# Nanobody variants against *Methanocaldococcus jannaschii* thioredoxin

The target is thioredoxin from *Methanocaldococcus jannaschii*.

Target sequence: MVRVMVVIRIFGTGCPKCNQTYENVKKAVEELGIDAEIVKVTDVNEIAEWVFVTPGVAFDDVIVFEGKIPSVEEIKEELKSYLEGK

Starting nanobody, numbered sequentially along the chain: QVQLQESGGGLVQPGGSLRLSCAASGFTFSSYLMSWVRQAPGEGREWVSGITGKRGRTDYADSVKGRFTIARDNVKNTLYLLMDSLKSDDTAVYYCAKMAPGGDSKNIKYVDSWGQGTQVTVSS

Modelled complex:
């Protein structure tokens, strides 16, 4: 039975930086061939529960990037590290 | 009407410790990101530390990281700043700040409400 390996949350109100972050996450997931659920979190009150600065990225409940657009390669490295330690 | 009242400031020698408190009322405390912001004599206001609402995630300015600890008690509606290893550079008025939701919660222009401030003086 297949389950997602990770839930990836992207925090932002839909600004260009946040949209680019989403695209980079999608590409990283595709290149690694992993089973991930990608969720955009756009409600400002919910965002304030997770991060100080947008864009933000969490793997499950762990914030891994905040206040920058992570590159596809940075995301892939962090995903590999996260999943190996999981 | 939002009210933020700081306490716990005082005079301390370098290397000493202080604990600041901020009593909050007039809003749903647990729903807001809260910050400490300081203003040294003759300088602008500098964001020091912040803590998210119910999740309690913390962050710090590089100048205080490893020495200061921010905490909140959502039952008592109180924000804290535990300051260890104090240096003369830490001398300032420390403000409790309620942050407006969204955007950049480390930027003081997004402070929604300020406390009156409490003086911390570090001198030999």

All structures and outcomes described here are computed from models of the binding interface rather than measured.

## CDR2 beside target F52

The first variant, D59M, replaces a binder aspartate that rests against target F52, near the like charge of target E66. Predicted stability is essentially unchanged, and the starting design remains the current lead. Methionine keeps the F52 contact and removes the charge, but any benefit may be offset by rearranged hydrogen bonds elsewhere in CDR2.

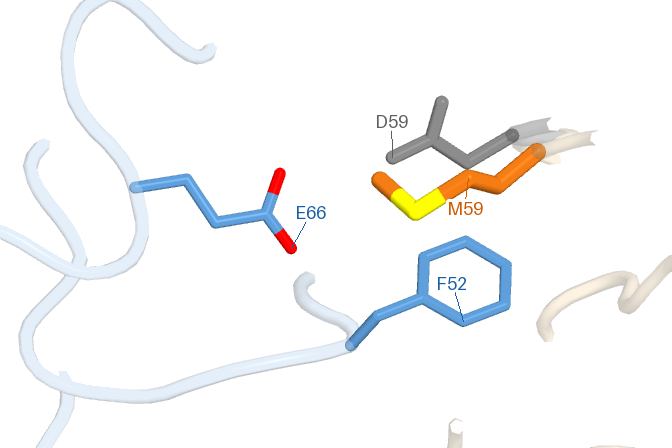
D59M with target F52 and E66, showing the old side chain in gray, the new one in orange and target residues in blue. In every panel, a dashed line is a polar contact in that particular model; a bond that most other predictions lack is treated as absent in the text.

I51Y enlarges a binder residue that only grazes target F52. The mutation is predicted to destabilize the complex. No reliable pose emerges, so the contacts cannot say why.

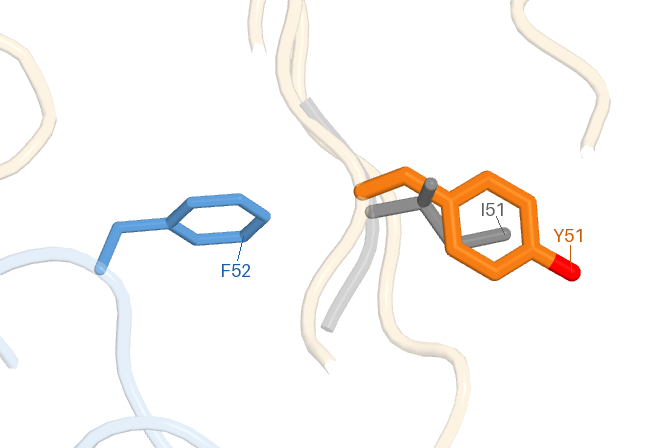
I51Y beside target F52.

## CDR3 and the charged side chains around target F52

G103K adds a side chain to a CDR3 glycine that lightly brushes target F52, V53 and T54. The predicted effect is positive, and this variant becomes the current lead. Lysine itself only skims F52, while binder K54 loses a backbone hydrogen bond to target E49 and binder D104 draws away from target V53. These contacts do not explain the gain.

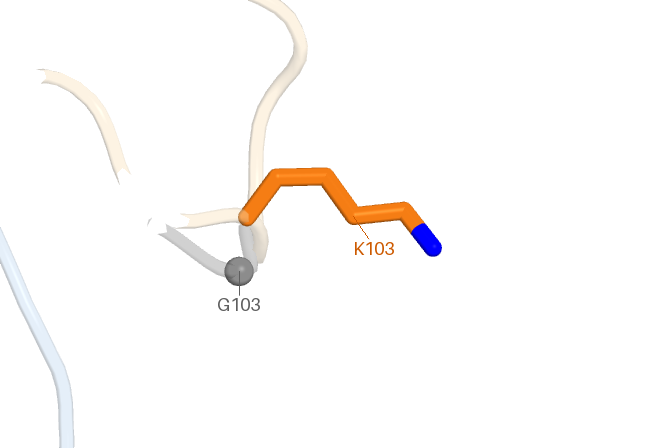
G103K, with no target residue near enough to be drawn.

P101A removes a CDR3 proline ring that lies against target V44. The predicted effect is neutral, and proline is retained. Alanine still reaches V44, suggesting that a small nonpolar group suffices. Binder S31 also meets target N45, and binder K54 forms a salt bridge with target E49.

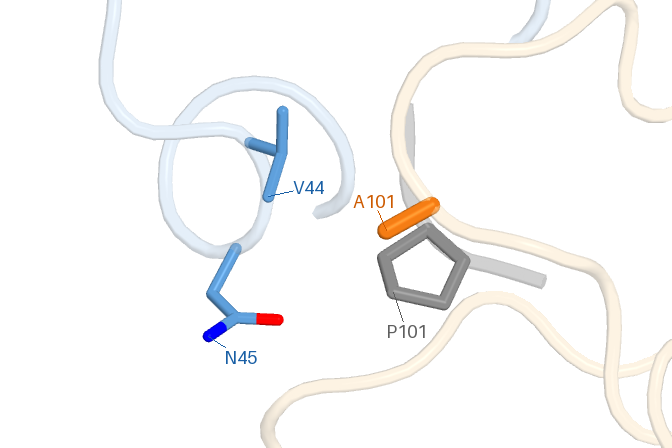
P101A with target V44 and N45.

K106E reverses the charge of a CDR3 lysine that leans on target F52. It is predicted to destabilize the complex strongly, and the binder cannot be placed reliably. Glutamate offers less nonpolar surface than lysine and may be repelled by this acidic region of the target.

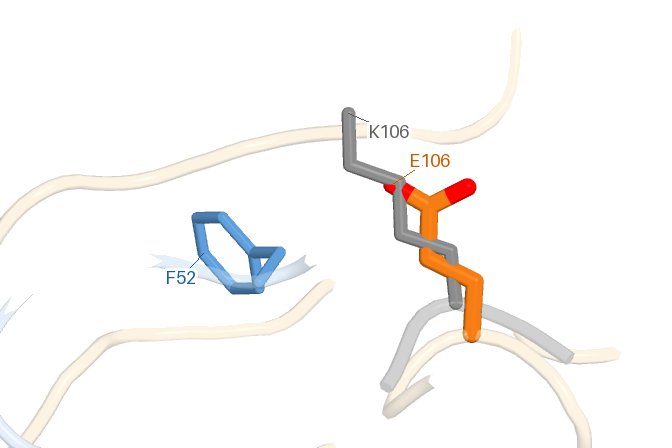
K106E beside target F52.

R57Q alters a CDR2 arginine that donates a hydrogen bond to the backbone of target W50, contacts target I63 and forms a salt bridge with target E66. The predicted effect is strongly negative. The new pose is uncertain, but the shorter, neutral glutamine cannot supply the salt bridge and probably lacks the reach for the other contacts.

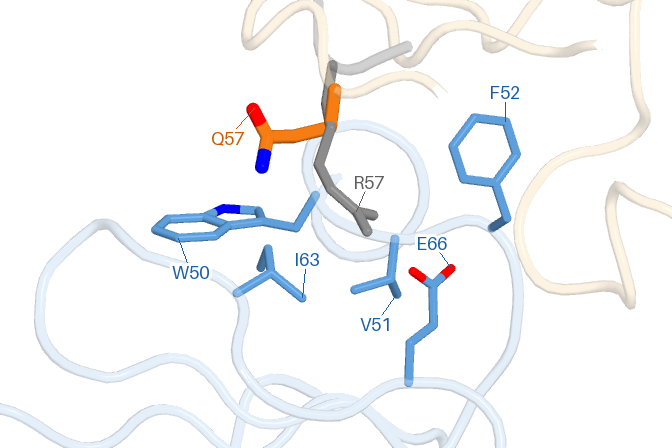
R57Q with target W50, V51, F52, I63 and E66.

D104N, S105A and K106Y are introduced together in CDR3. Beforehand, binder D104 sits at the fringe of target F52 and V53, while binder S105 and K106 both contact F52, the serine also hydrogen bonding to its backbone. The combination is predicted to stabilize the complex strongly and joins G103K in the current lead.

Binder N104 now rests on target V53, A105 preserves the backbone pairing with target F52, and Y106 covers both target residues. Fuller burial of this hydrophobic loop plausibly accounts for the gain, although no single mutation can be credited.

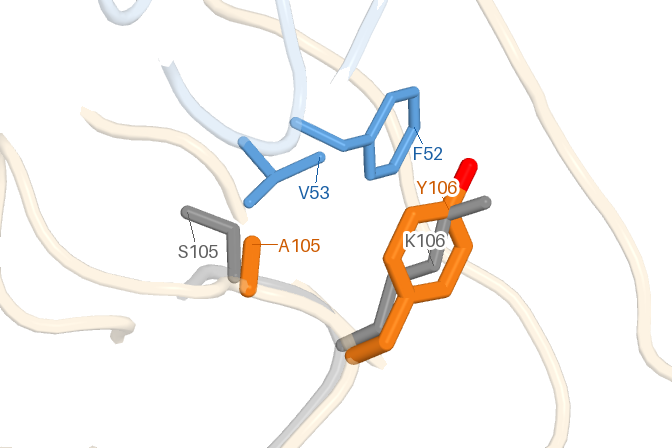
S105A and K106Y with target F52 and V53.

## CDR2 along target residues 48 to 52

I51F places an aromatic ring where the binder's isoleucine has only marginal contact with target F52. A large destabilization of the complex is predicted. Phenylalanine remains peripheral, and although binder R55 gains a salt bridge with target D61, binder P101 loses contact with target V44. The ring may act indirectly by shifting the binding loops.

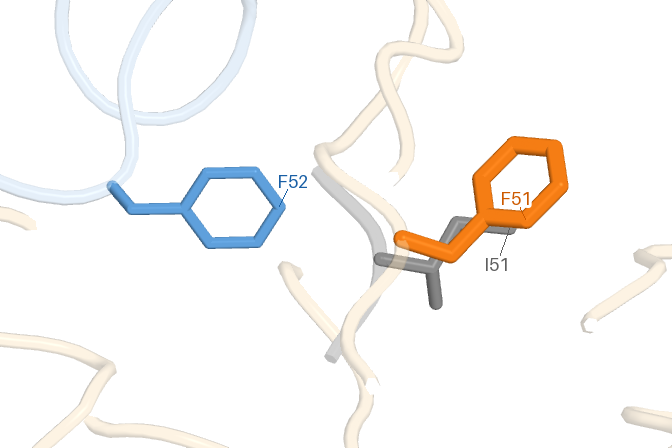
I51F beside target F52.

T52H replaces a binder threonine that fits against target E49 and F52 and hydrogen bonds to the E49 backbone. Its predicted effect is strongly negative, with no dependable pose. Histidine is probably too large to reproduce the close approach of the threonine hydroxyl.

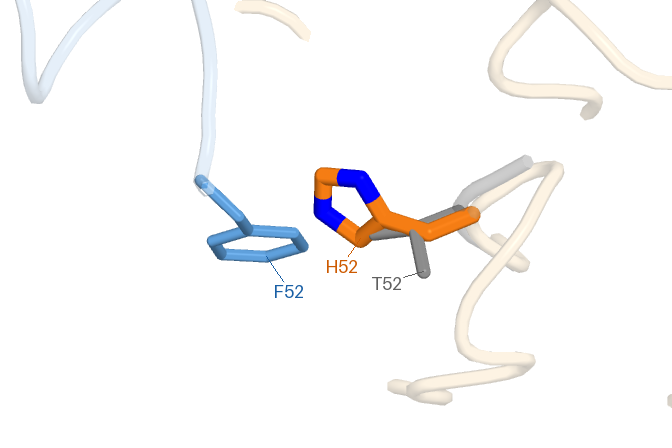
T52H near target F52, with the old binder superimposed on the new pose.

G53W changes a binder glycine whose backbone hydrogen bonds to that of target A48. This mutation is predicted to destabilize the complex greatly. The resulting placement is unreliable, but such close backbone pairing likely leaves no room for an indole ring.

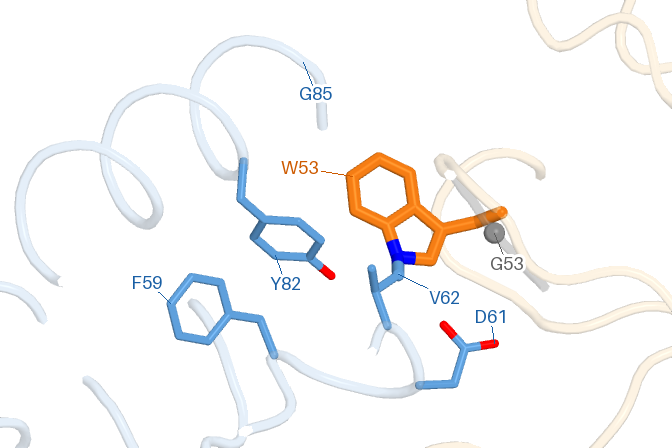
G53W with target F59, D61, V62, Y82 and G85, the old binder overlaid on the new pose.

## The flanks of target F52 and V53

Another variant combines G102F with the reversions N104D and A105S. In the current lead, binder G102 grazes target V44, N104 contacts target V53, and A105 pairs with the backbone of target F52. The predicted effect is negative.

Binder F102 finds no stable partner, while D104 and S105 keep the existing contacts, serine adding a hydrogen bond to the F52 backbone. Binder K103 newly engages target T13, C15 and T54. These additions do not explain the decline, which cannot be assigned to any one mutation.

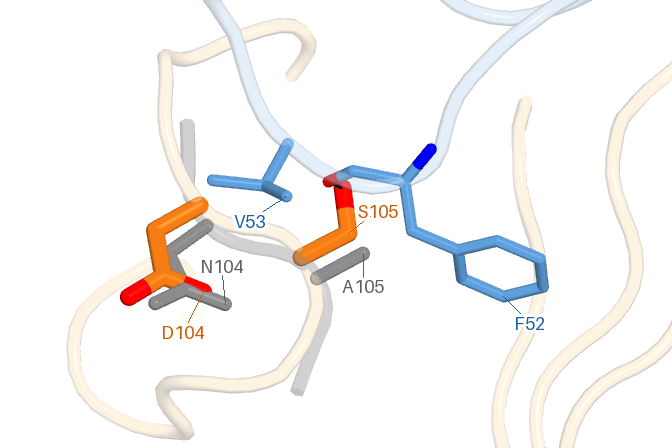
A105S and N104D with target F52 and V53.

D59Y substitutes tyrosine for the binder aspartate adjoining target F52. The complex is predicted to be strongly destabilized. Tyrosine contacts target F52 and E66, hydrogen bonding to the backbone of the former and the side chain of the latter, and binder L33 reaches target A48. However, binder T52 shifts from target F52 to V51, and binder R57 loses its hydrogen bond to target W50. Since flexible methionine is tolerated in the starting design, the rigid ring may be displacing its neighbors.

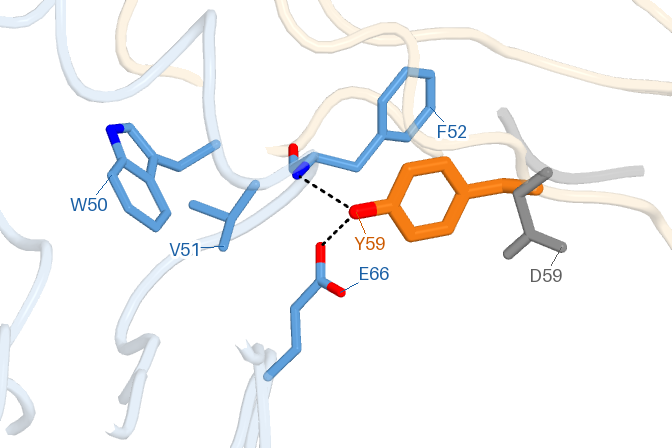
D59Y with target W50, V51, F52 and E66.

N104Y enlarges the CDR3 asparagine lying against target V53. The predicted effect is large and negative, and no pose is well defined. Aspartate and asparagine both fit here, so tyrosine may exceed the available space.

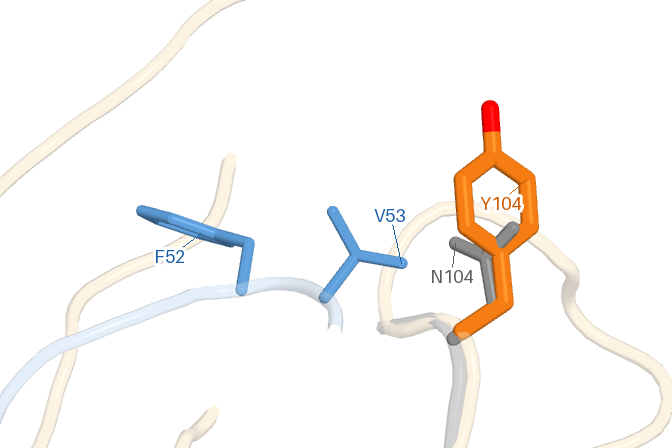
N104Y with target F52 and V53.

## The target helix and its surroundings

R55E reverses the charge of a CDR2 arginine that runs alongside target E49 and W50. It is predicted to destabilize the complex severely. The pose is uncertain, but repulsion from target E49 and nearby D61 is a reasonable explanation.

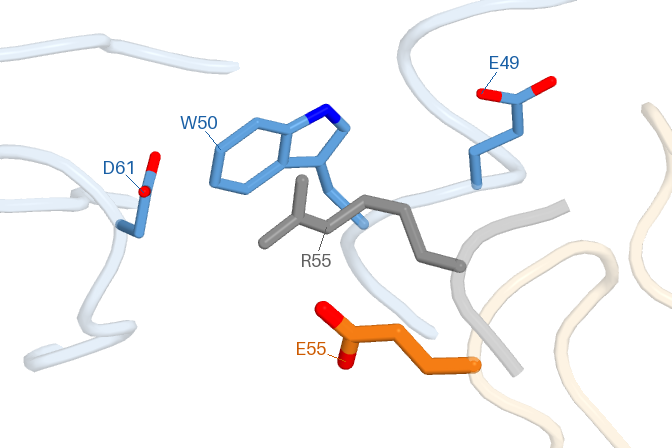
R55E with target E49, W50 and D61.

P101W exchanges the binder proline on target V44 for tryptophan. Here the predicted effect is negative. Tryptophan contacts target T13 as well as V44, the backbones of binder G102 and K103 hydrogen bond to target T54, and binder R55 forms a salt bridge with target D61. Given the tolerance for alanine, accommodating the bulk may cost more than these contacts return.

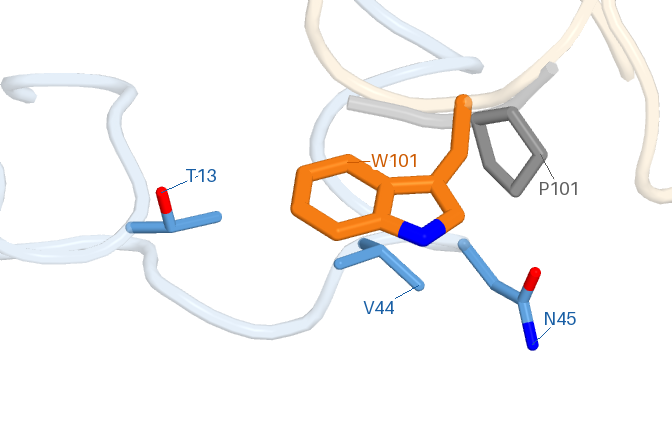
P101W with target T13, V44 and N45.

I51Y is now made in the current lead, where the binder's isoleucine still scarcely reaches target F52. In this background it is predicted to destabilize the complex strongly. Tyrosine stays peripheral, and binder R55 gains interactions with target E49 and D61, but binder T52 loses its packing against E49. Together with I51F, this suggests that aromatic residues here disturb the seating of CDR2.

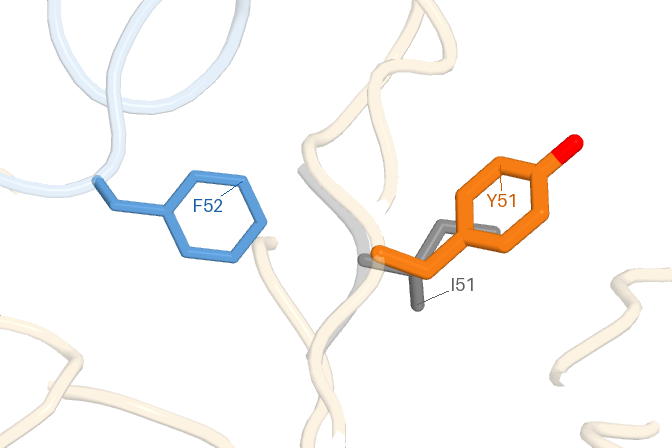
I51Y next to target F52.

L33I moves the branch point of a CDR1 side chain that touches target F52. The mutation is predicted to stabilize the complex and is carried into the current lead. Isoleucine keeps F52 and also reaches target A48, probably because its shape better fits the nonpolar surface between helix and loop.

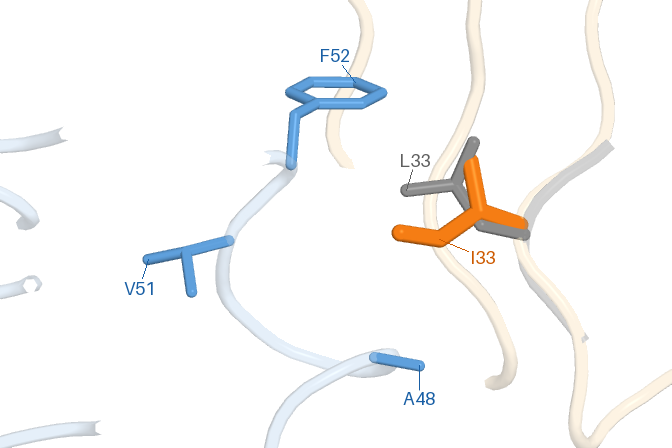
L33I with target A48, V51 and F52.

## The interface as a whole

The best design overall carries L33I, G103K, D104N, S105A and K106Y. Its complex is confidently modelled and predicted to be far more stable than that of the starting design.

Final sequence: QVQLQESGGGLVQPGGSLRLSCAASGFTFSSYIMSWVRQAPGEGREWVSGITGKRGRTDYADSVKGRFTIARDNVKNTLYLLMDSLKSDDTAVYYCAKMAPGKNAYNIKYVDSWGQGTQVTVSS

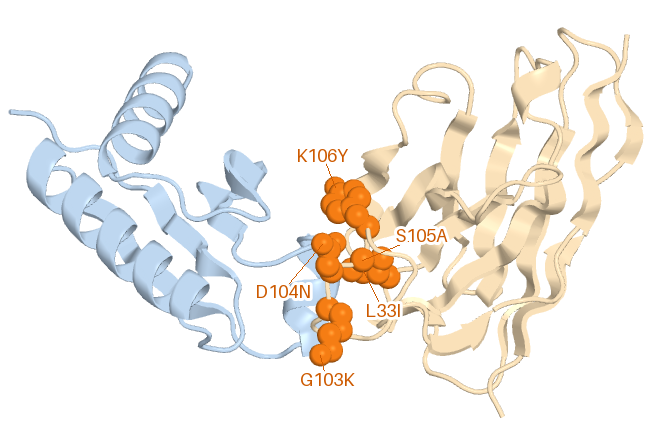
The whole final complex, with the target in pale blue, the binder in pale orange and side chains that differ from the start as orange spheres.

The predictions favor a binder that surrounds target F52 and covers the nonpolar A48 and V53 nearby. On the binder, this means a branched aliphatic residue at 33 and, as a group, compact N104, small A105 with its backbone hydrogen bond, and aromatic Y106. Proline or alanine at binder position 101 suffices for target V44. Lysine is favored over glycine at 103, for reasons the contacts leave open.

In CDR2, the predictions favor small T52 and G53 against the backbone of the target helix, supported by I51. They also favor arginine at 55, beside target E49 and W50, and at 57, spanning target W50, I63 and E66.

They disfavor glutamate at binder positions 55 and 106, loss of the arginine at 57, and bulky aromatic rings at 51, 52, 53, 59, 101 and 104. Additional contacts alone do not ensure a predicted gain, particularly when they come at the expense of the existing fit of CDR2.